# Mutating a minibinder against a KaiB family protein

The target is a circadian clock KaiB family protein from Chromatiaceae.

Target sequence: MERIHSESSVVQELVIQLYIAGDSEQNQAVCQRVSEFIEAALRAPYRLDIIDVLDQPDLADLAHVLVTPTLVVRTADSERRLVGDLSDAVRFQFVLSTVGMGEE

Starting binder sequence: HPSKYIFALEPVPEDPDILKLLVFDRKTKELVAERSMIGELIAIGAMKDEEGTLYIIGYDKKEKIIRVFRFKNFELDEVEDNEEIIKEYNRQNQ

In silico complex, binder last:
Amino acid sequence: MERIHSESSVVQELVIQLYIAGDSEQNQAVCQRVSEFIEAALRAPYRLDIIDVLDQPDLADLAHVLVTPTLVVRTADSERRLVGDLSDAVRFQFVLSTVGMGEE
Amino acid sequence: HPSKYIFALEPVPEDPDILKLLVFDRKTKELVAERSMIGELIAIGAMKDEEGTLYIIGYDKKEKIIRVFRFKNFELDEVEDNEEIIKEYNRQNQ
Repeated sequence: MERIHSESSVVQELVIQLYIAGDSEQNQAVCQRVSEFIEAALRAPYRLDIIDVLDQPDLADLAHVLVTPTLVVRTADSERRLVGDLSDAVRFQFVLSTVGMGEE
Repeated sequence: HPSKYIFALEPVPEDPDILKLLVFDRKTKELVAERSMIGELIAIGAMKDEEGTLYIIGYDKKEKIIRVFRFKNFELDEVEDNEEIIKEYNRQNQ
């Protein structure tokens, strides 16, 4: 019996999208820093998608991204963004906690 | 009506007080404008006006003011008389 798994399998994993423009050394550093911040902040399953807006401009347009880097944290019914400055761990933690995996 | 252009903000590794502002053409992927600024921008947003002009708005932590940059005619200019731009930004993001 795979009990309880049906309820867990309906659970939204947190979808986190990082929009960057190009494959610069600076953008590689941003990706690494964001990964480290997420690992430090989250104890729940998540998916991080890295989107280069120069390769996938339609995705950036659909997400209304005008500035990179932009982090979008999305659940089924909420969305938070950090734009530009992704170096502040306190703001990063706040964004992740407000969309919410405050549960144990 | 998606924007033809996109902003990128890049720190300068050898001088952390400098931020580069870049504009790319989304379709051709070419860098079409850039400038540097001294400062640290936070709370960054962007908007288009009715003519399609792009603006980036941010709070400069060091100078403790809101700064606005405009991309128009392939130029990135700082807009110092920016109260109406900030008001329109806030209206669009209500």

All structures and binding effects described here are computed, not measured.

## Trial 1: P2K and A43D

With P2K and A43D, the binder ranks about level with the starting design, which remains the incumbent, or best design so far. Lysine keeps the proline's contact with target D61. Binder D43 and K61 gain salt bridges to target R91 and D88, respectively, while binder I6 loses target V65 and L66. Gains and losses may cancel.

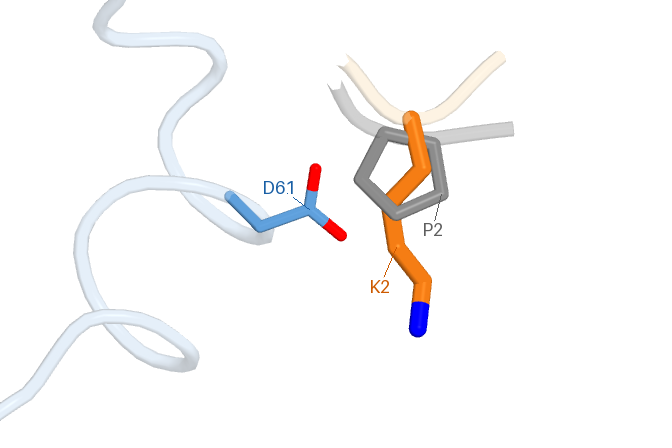
P2K beside target D61, with the old side chain gray, the new one orange and the target blue. In every panel, a dashed line is a polar contact in that particular model; the text counts only contacts that most of the models share.

## Trial 2: K64D

K64D leaves predicted binding essentially unchanged and is not kept. Neither side chain at this strand 6 position makes steady contact with the target, which probably explains why reversing the charge matters so little.

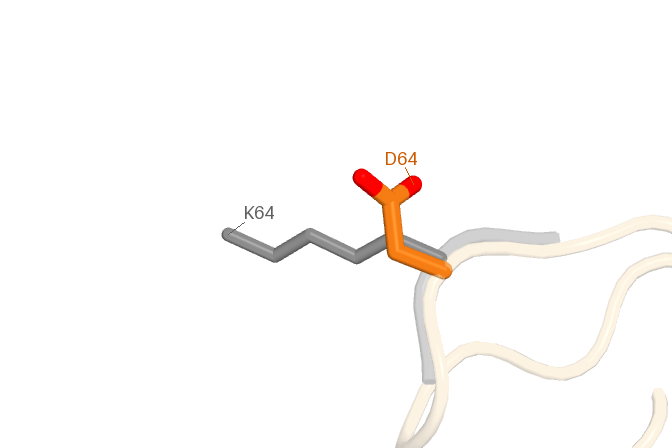
K64D, with no target residue near enough to draw.

## Trial 3: I6R and E10A

Together, I6R and E10A rank far worse. The variant cannot be placed reliably on the target, so its contacts are unknown. In the incumbent's strand 1, I6 rests against target V53, V65 and L66, while E10 only grazes the surface. Arginine may suit that hydrophobic patch poorly, but neither mutation is tested alone.

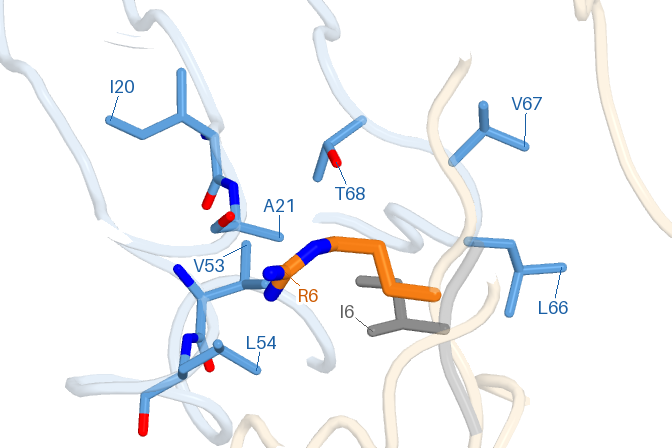
I6R laid onto the earlier design's pose, near target V53, L54 and L66.

## Trial 4: S3D and I6L

S3D with I6L is expected to hurt greatly. The new loop aspartate lies near target D61, where like charges probably repel, and binder P2 loses its contact there. Leucine stays against target V53 and L66 but trades V65 for T68. Charge, shape or both could be responsible.

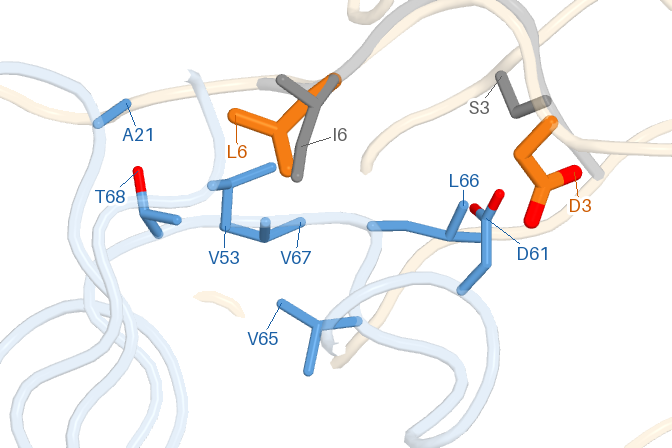
I6L and S3D with target V53, D61, V65, L66 and T68.

## Trial 5: F24L and I44S

F24L and I44S are predicted to improve binding, and this variant becomes the incumbent. Both positions give up contact: residue 24, in strand 2, leaves target A21 and only brushes target L54, while residue 44, in strand 4, nearly loses target V83. Elsewhere, binder R26 gains a salt bridge to target D58 and binder A46 reaches target V67. Smaller side chains may let the interface settle differently, though neither earns individual credit.

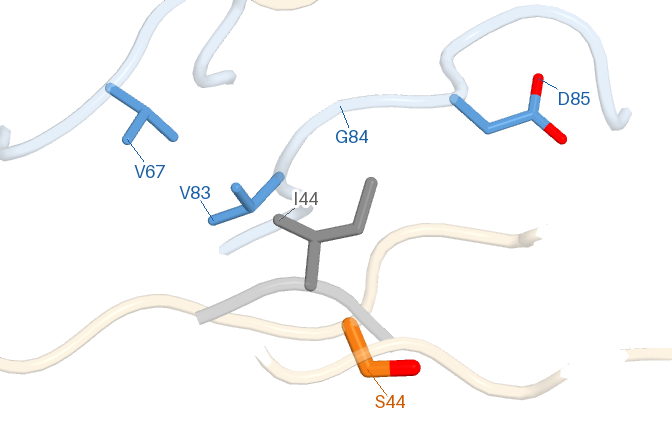
I44S near target V67, V83, G84 and D85.

## Trial 6: S44D

S44D ranks better and joins F24L in the incumbent. Where serine merely skims target V83, aspartate forms a salt bridge with target R91. This charge pairing is the likely benefit, although binder L9 loses contact with target V67. A bridge to the same arginine brings no net gain in trial 1, so context seems to matter.

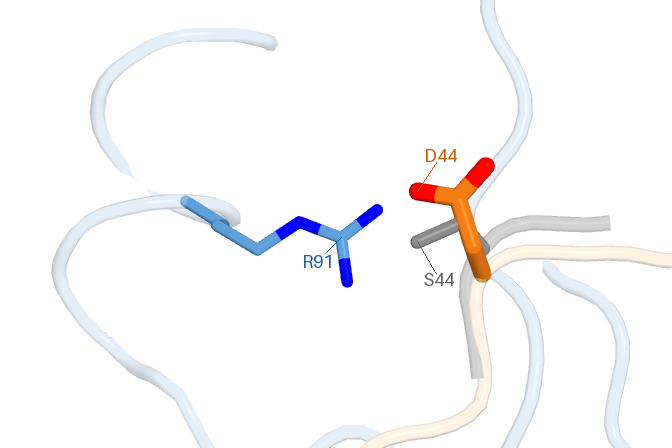
S44D beside target R91.

## Trial 7: A46M

A46M is predicted to impair binding severely. The strand 4 alanine already sits against target L66 and V67. Methionine keeps these and reaches target V83, but binder L54 loses target V67. The longer side chain may crowd a snug site despite adding contact.

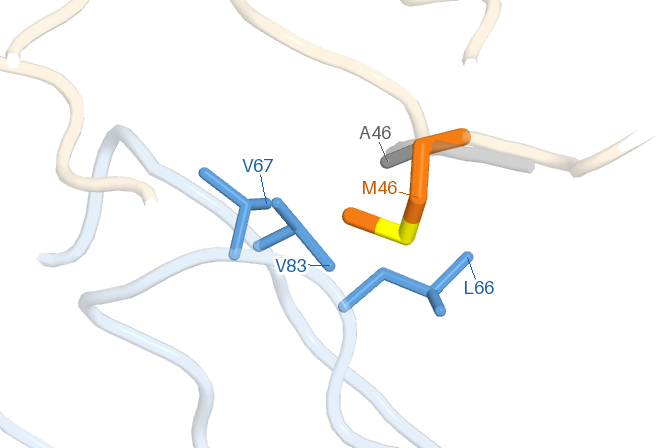
A46M among target L66, V67 and V83.

## Trial 8: K29L and L54I

The pair K29L and L54I ranks far worse. Leucine in the binder's loop still touches target L54 but cannot replace lysine's salt bridge to target D55. In strand 5, binder L54 lies against target L66 and V67, whereas isoleucine, branching nearer the backbone, hardly reaches L66. Either loss could be costly.

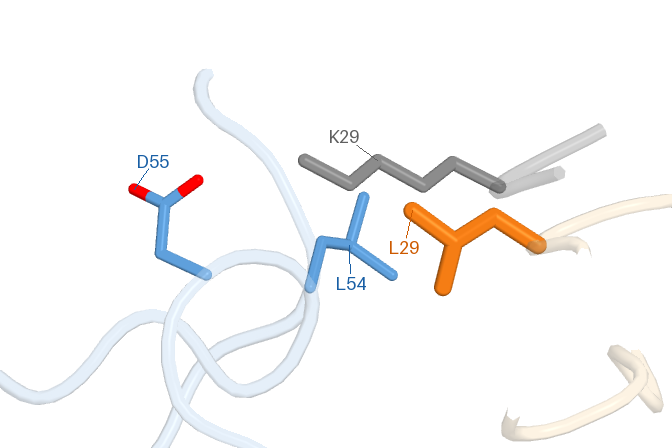
K29L beside target L54 and D55.

## Trial 9: P2K

On its own, P2K makes no appreciable difference to the ranking, and the incumbent stays. Proline scarcely meets target D61, while lysine forms a salt bridge with target D58. A charge pair so near the chain's end may gain little over interacting with water.

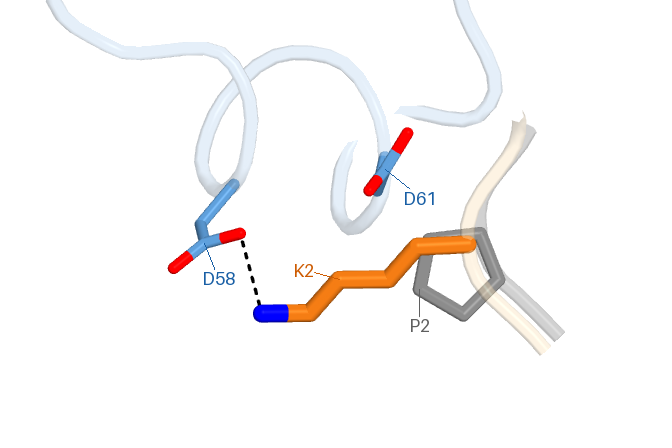
P2K with target D58 and D61.

## Trial 10: P2E and L9F

P2E and L9F together are expected to hurt. Glutamate brings negative charge close to target D58 and D61, a plausible penalty. Phenylalanine keeps strand 1's backbone hydrogen bond to target T68 and adds contact with target V67 and G84, but binder L54 loses V67, so crowding is also possible.

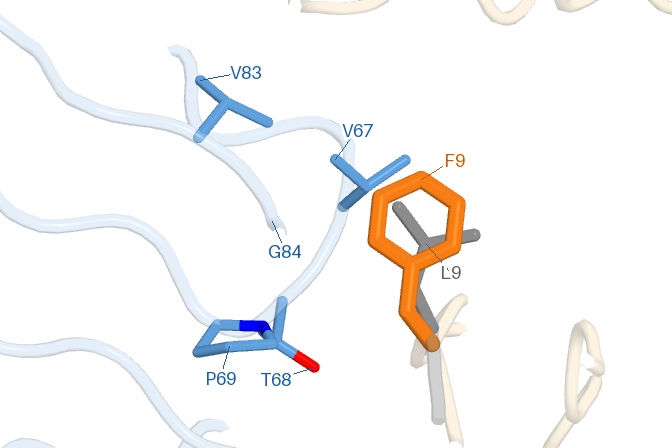
L9F near target V67, T68 and G84.

## Trial 11: P11T and R26L

A large drop in predicted binding follows P11T and R26L. Threonine in strand 1 hydrogen-bonds to target Q26, which proline simply rests against. Leucine in the loop retains target P57 but forfeits arginine's salt bridges to target D58 and D61. Losing those is the likelier cause, though it is not isolated.

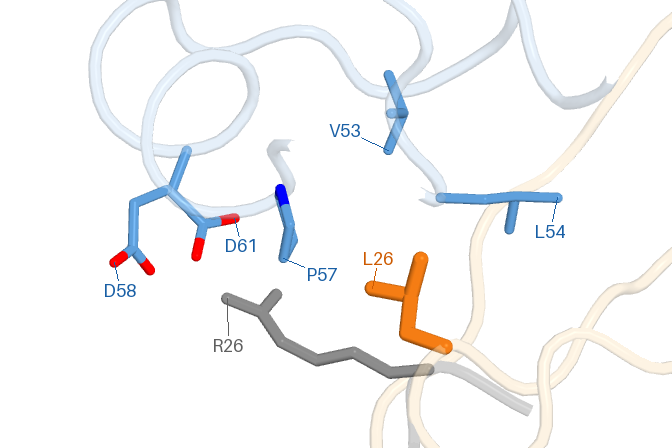
R26L beside target P57, D58 and D61.

## Trial 12: L9Y and E10T

L9Y with E10T ranks far worse, and no dependable bound arrangement emerges. In the incumbent, binder L9 bonds through its backbone to target T68, and binder E10 touches target Q26. Tyrosine's bulk and hydroxyl might disturb this strand, but there are no reliable new contacts to explain the result.

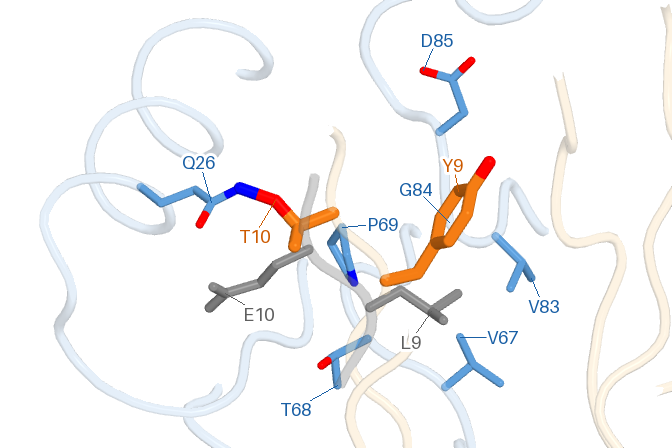
L9Y and E10T with target Q26, V67 and T68.

## Trial 13: A8W and L54Y

A8W and L54Y are expected to hurt badly. Tryptophan only grazes target T68, and tyrosine gives up most of leucine's contact with target L66 and V67. The binder shifts, and its F7 loses target V67 and a hydrogen bond to T68 while gaining a backbone bond to L66. One or both rings may be too large.

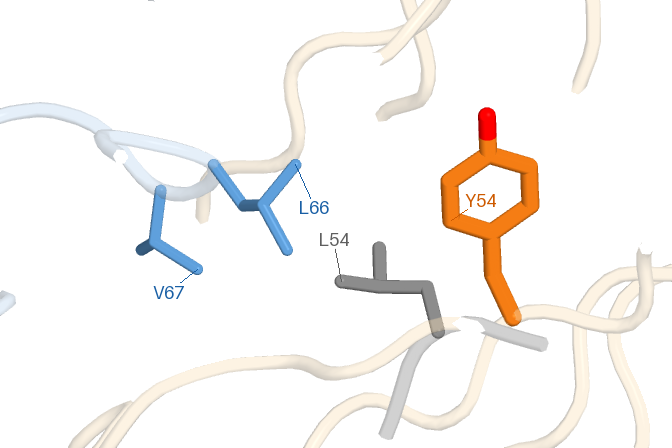
Binder L54Y beside target L66 and V67.

## Trial 14: A8T

A8T is predicted to be roughly neutral and is not carried forward. Alanine hardly engages the target, whereas threonine contacts target A21 and hydrogen-bonds to target T68. Binder L24 meanwhile loses target L54. The new bonds may only repay the cost of removing water from the hydroxyl.

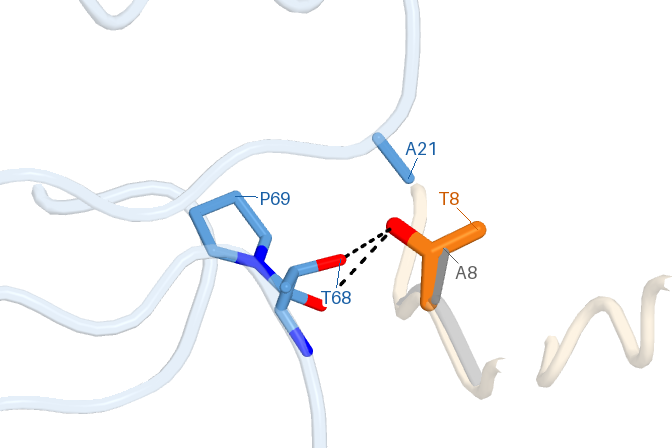
A8T near target A21, T68 and P69.

## Trial 15: G45M

G45M ranks worse than the incumbent. Both residues at this strand 4 position only skim target V83. Elsewhere, binder L9 gains target V67 and binder P11 loses target Q26. These contacts do not clearly explain the decline.

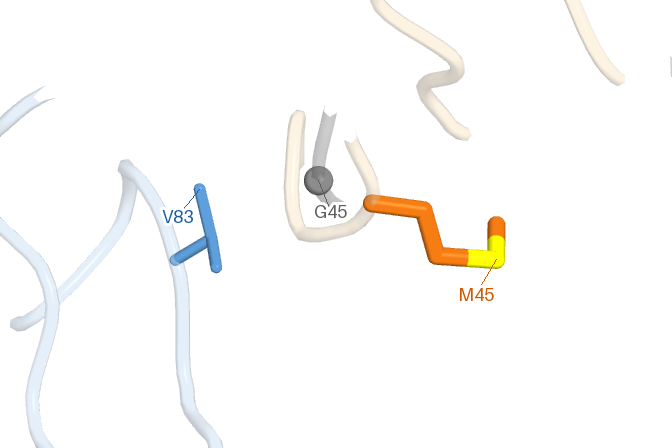
G45M beside target V83.

## Trial 16: I6M and K29S

Combining I6M and K29S is predicted to impair binding. Methionine preserves isoleucine's contacts with target V53 and L54. Serine still touches target L54 but lacks the salt bridge to D55. As in trial 8, that loss is a reasonable suspect, although a second mutation again clouds the cause.

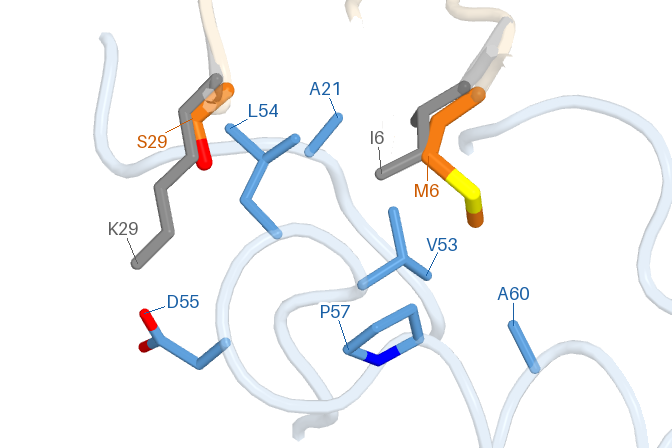
I6M and K29S with target V53, L54 and D55.

## Trial 17: L9F and M47G

L9F paired with M47G ranks far worse. Phenylalanine again keeps the backbone bond to target T68 and reaches V67, while binder L24 loses target L54. Binder residue 47 makes only glancing contact with target L66 either way. Flexible glycine could destabilize strand 4, but phenylalanine, also present in trial 10, may contribute.

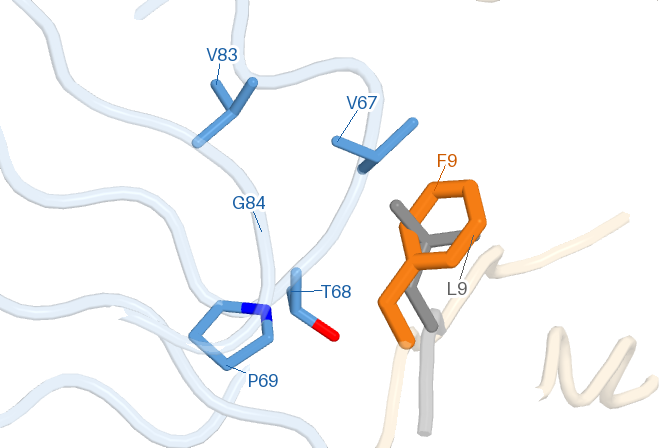
L9F among target V67, T68, P69 and V83.

## Trial 18: E10N and R26H

E10N and R26H are expected to hurt. Asparagine turns a simple contact with target Q26 into a hydrogen bond. Histidine, shorter than arginine and mostly uncharged, loses the salt bridges to target D58 and D61, and binder D44 also loses target R91. The missing charge pairs probably outweigh the new bond.

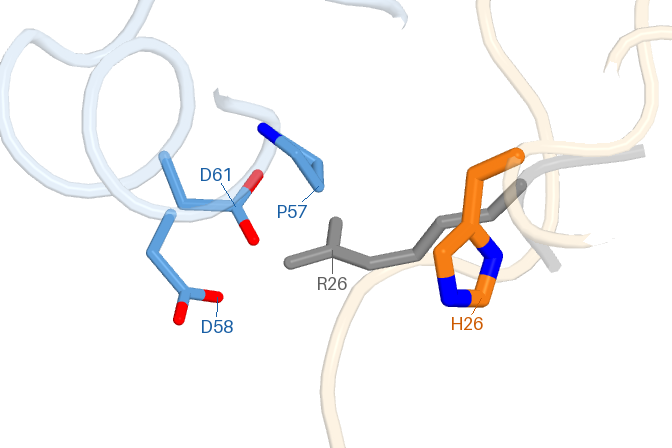
R26H near target P57, D58 and D61.

## What this target wants from a binder

The best design comes from trial 6. It carries F24L and I44D relative to the start, ranks far better, and has a confidently predicted interface.

Final binder sequence: HPSKYIFALEPVPEDPDILKLLVLDRKTKELVAERSMIGELIADGAMKDEEGTLYIIGYDKKEKIIRVFRFKNFELDEVEDNEEIIKEYNRQNQ

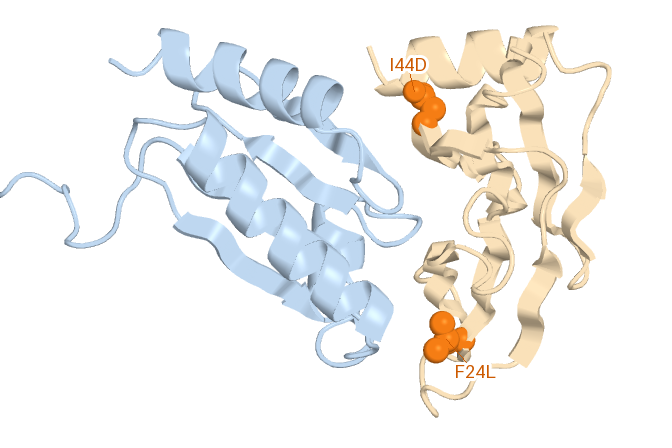
The final complex, with the target pale blue, the binder pale orange and side chains that differ from the start as orange spheres.

The predictions favor a binder strand whose F7 and L9 hydrogen-bond through the backbone to target T68, surrounded by closely fitted hydrophobic side chains. Binder I6 and L24 meet target L54, while binder F7, a small A46 and L54 cover the patch at target L66 and V67.

Around this core, they favor complementary charges: binder R26 against target D58 and D61, binder K29 against target D55, and binder D44 against target R91. Of these, only D44 is supported by a mutation tested alone.

The predictions disfavor methionine at binder positions 45 and 46. With less certainty, because the mutations come in pairs, they also argue against acidic residues at binder positions 2 and 3, arginine at 6, aromatic rings at 8, 9 and 54, glycine at 47, and removing the positive charge at 26 or 29. An added contact alone does not ensure better predicted binding.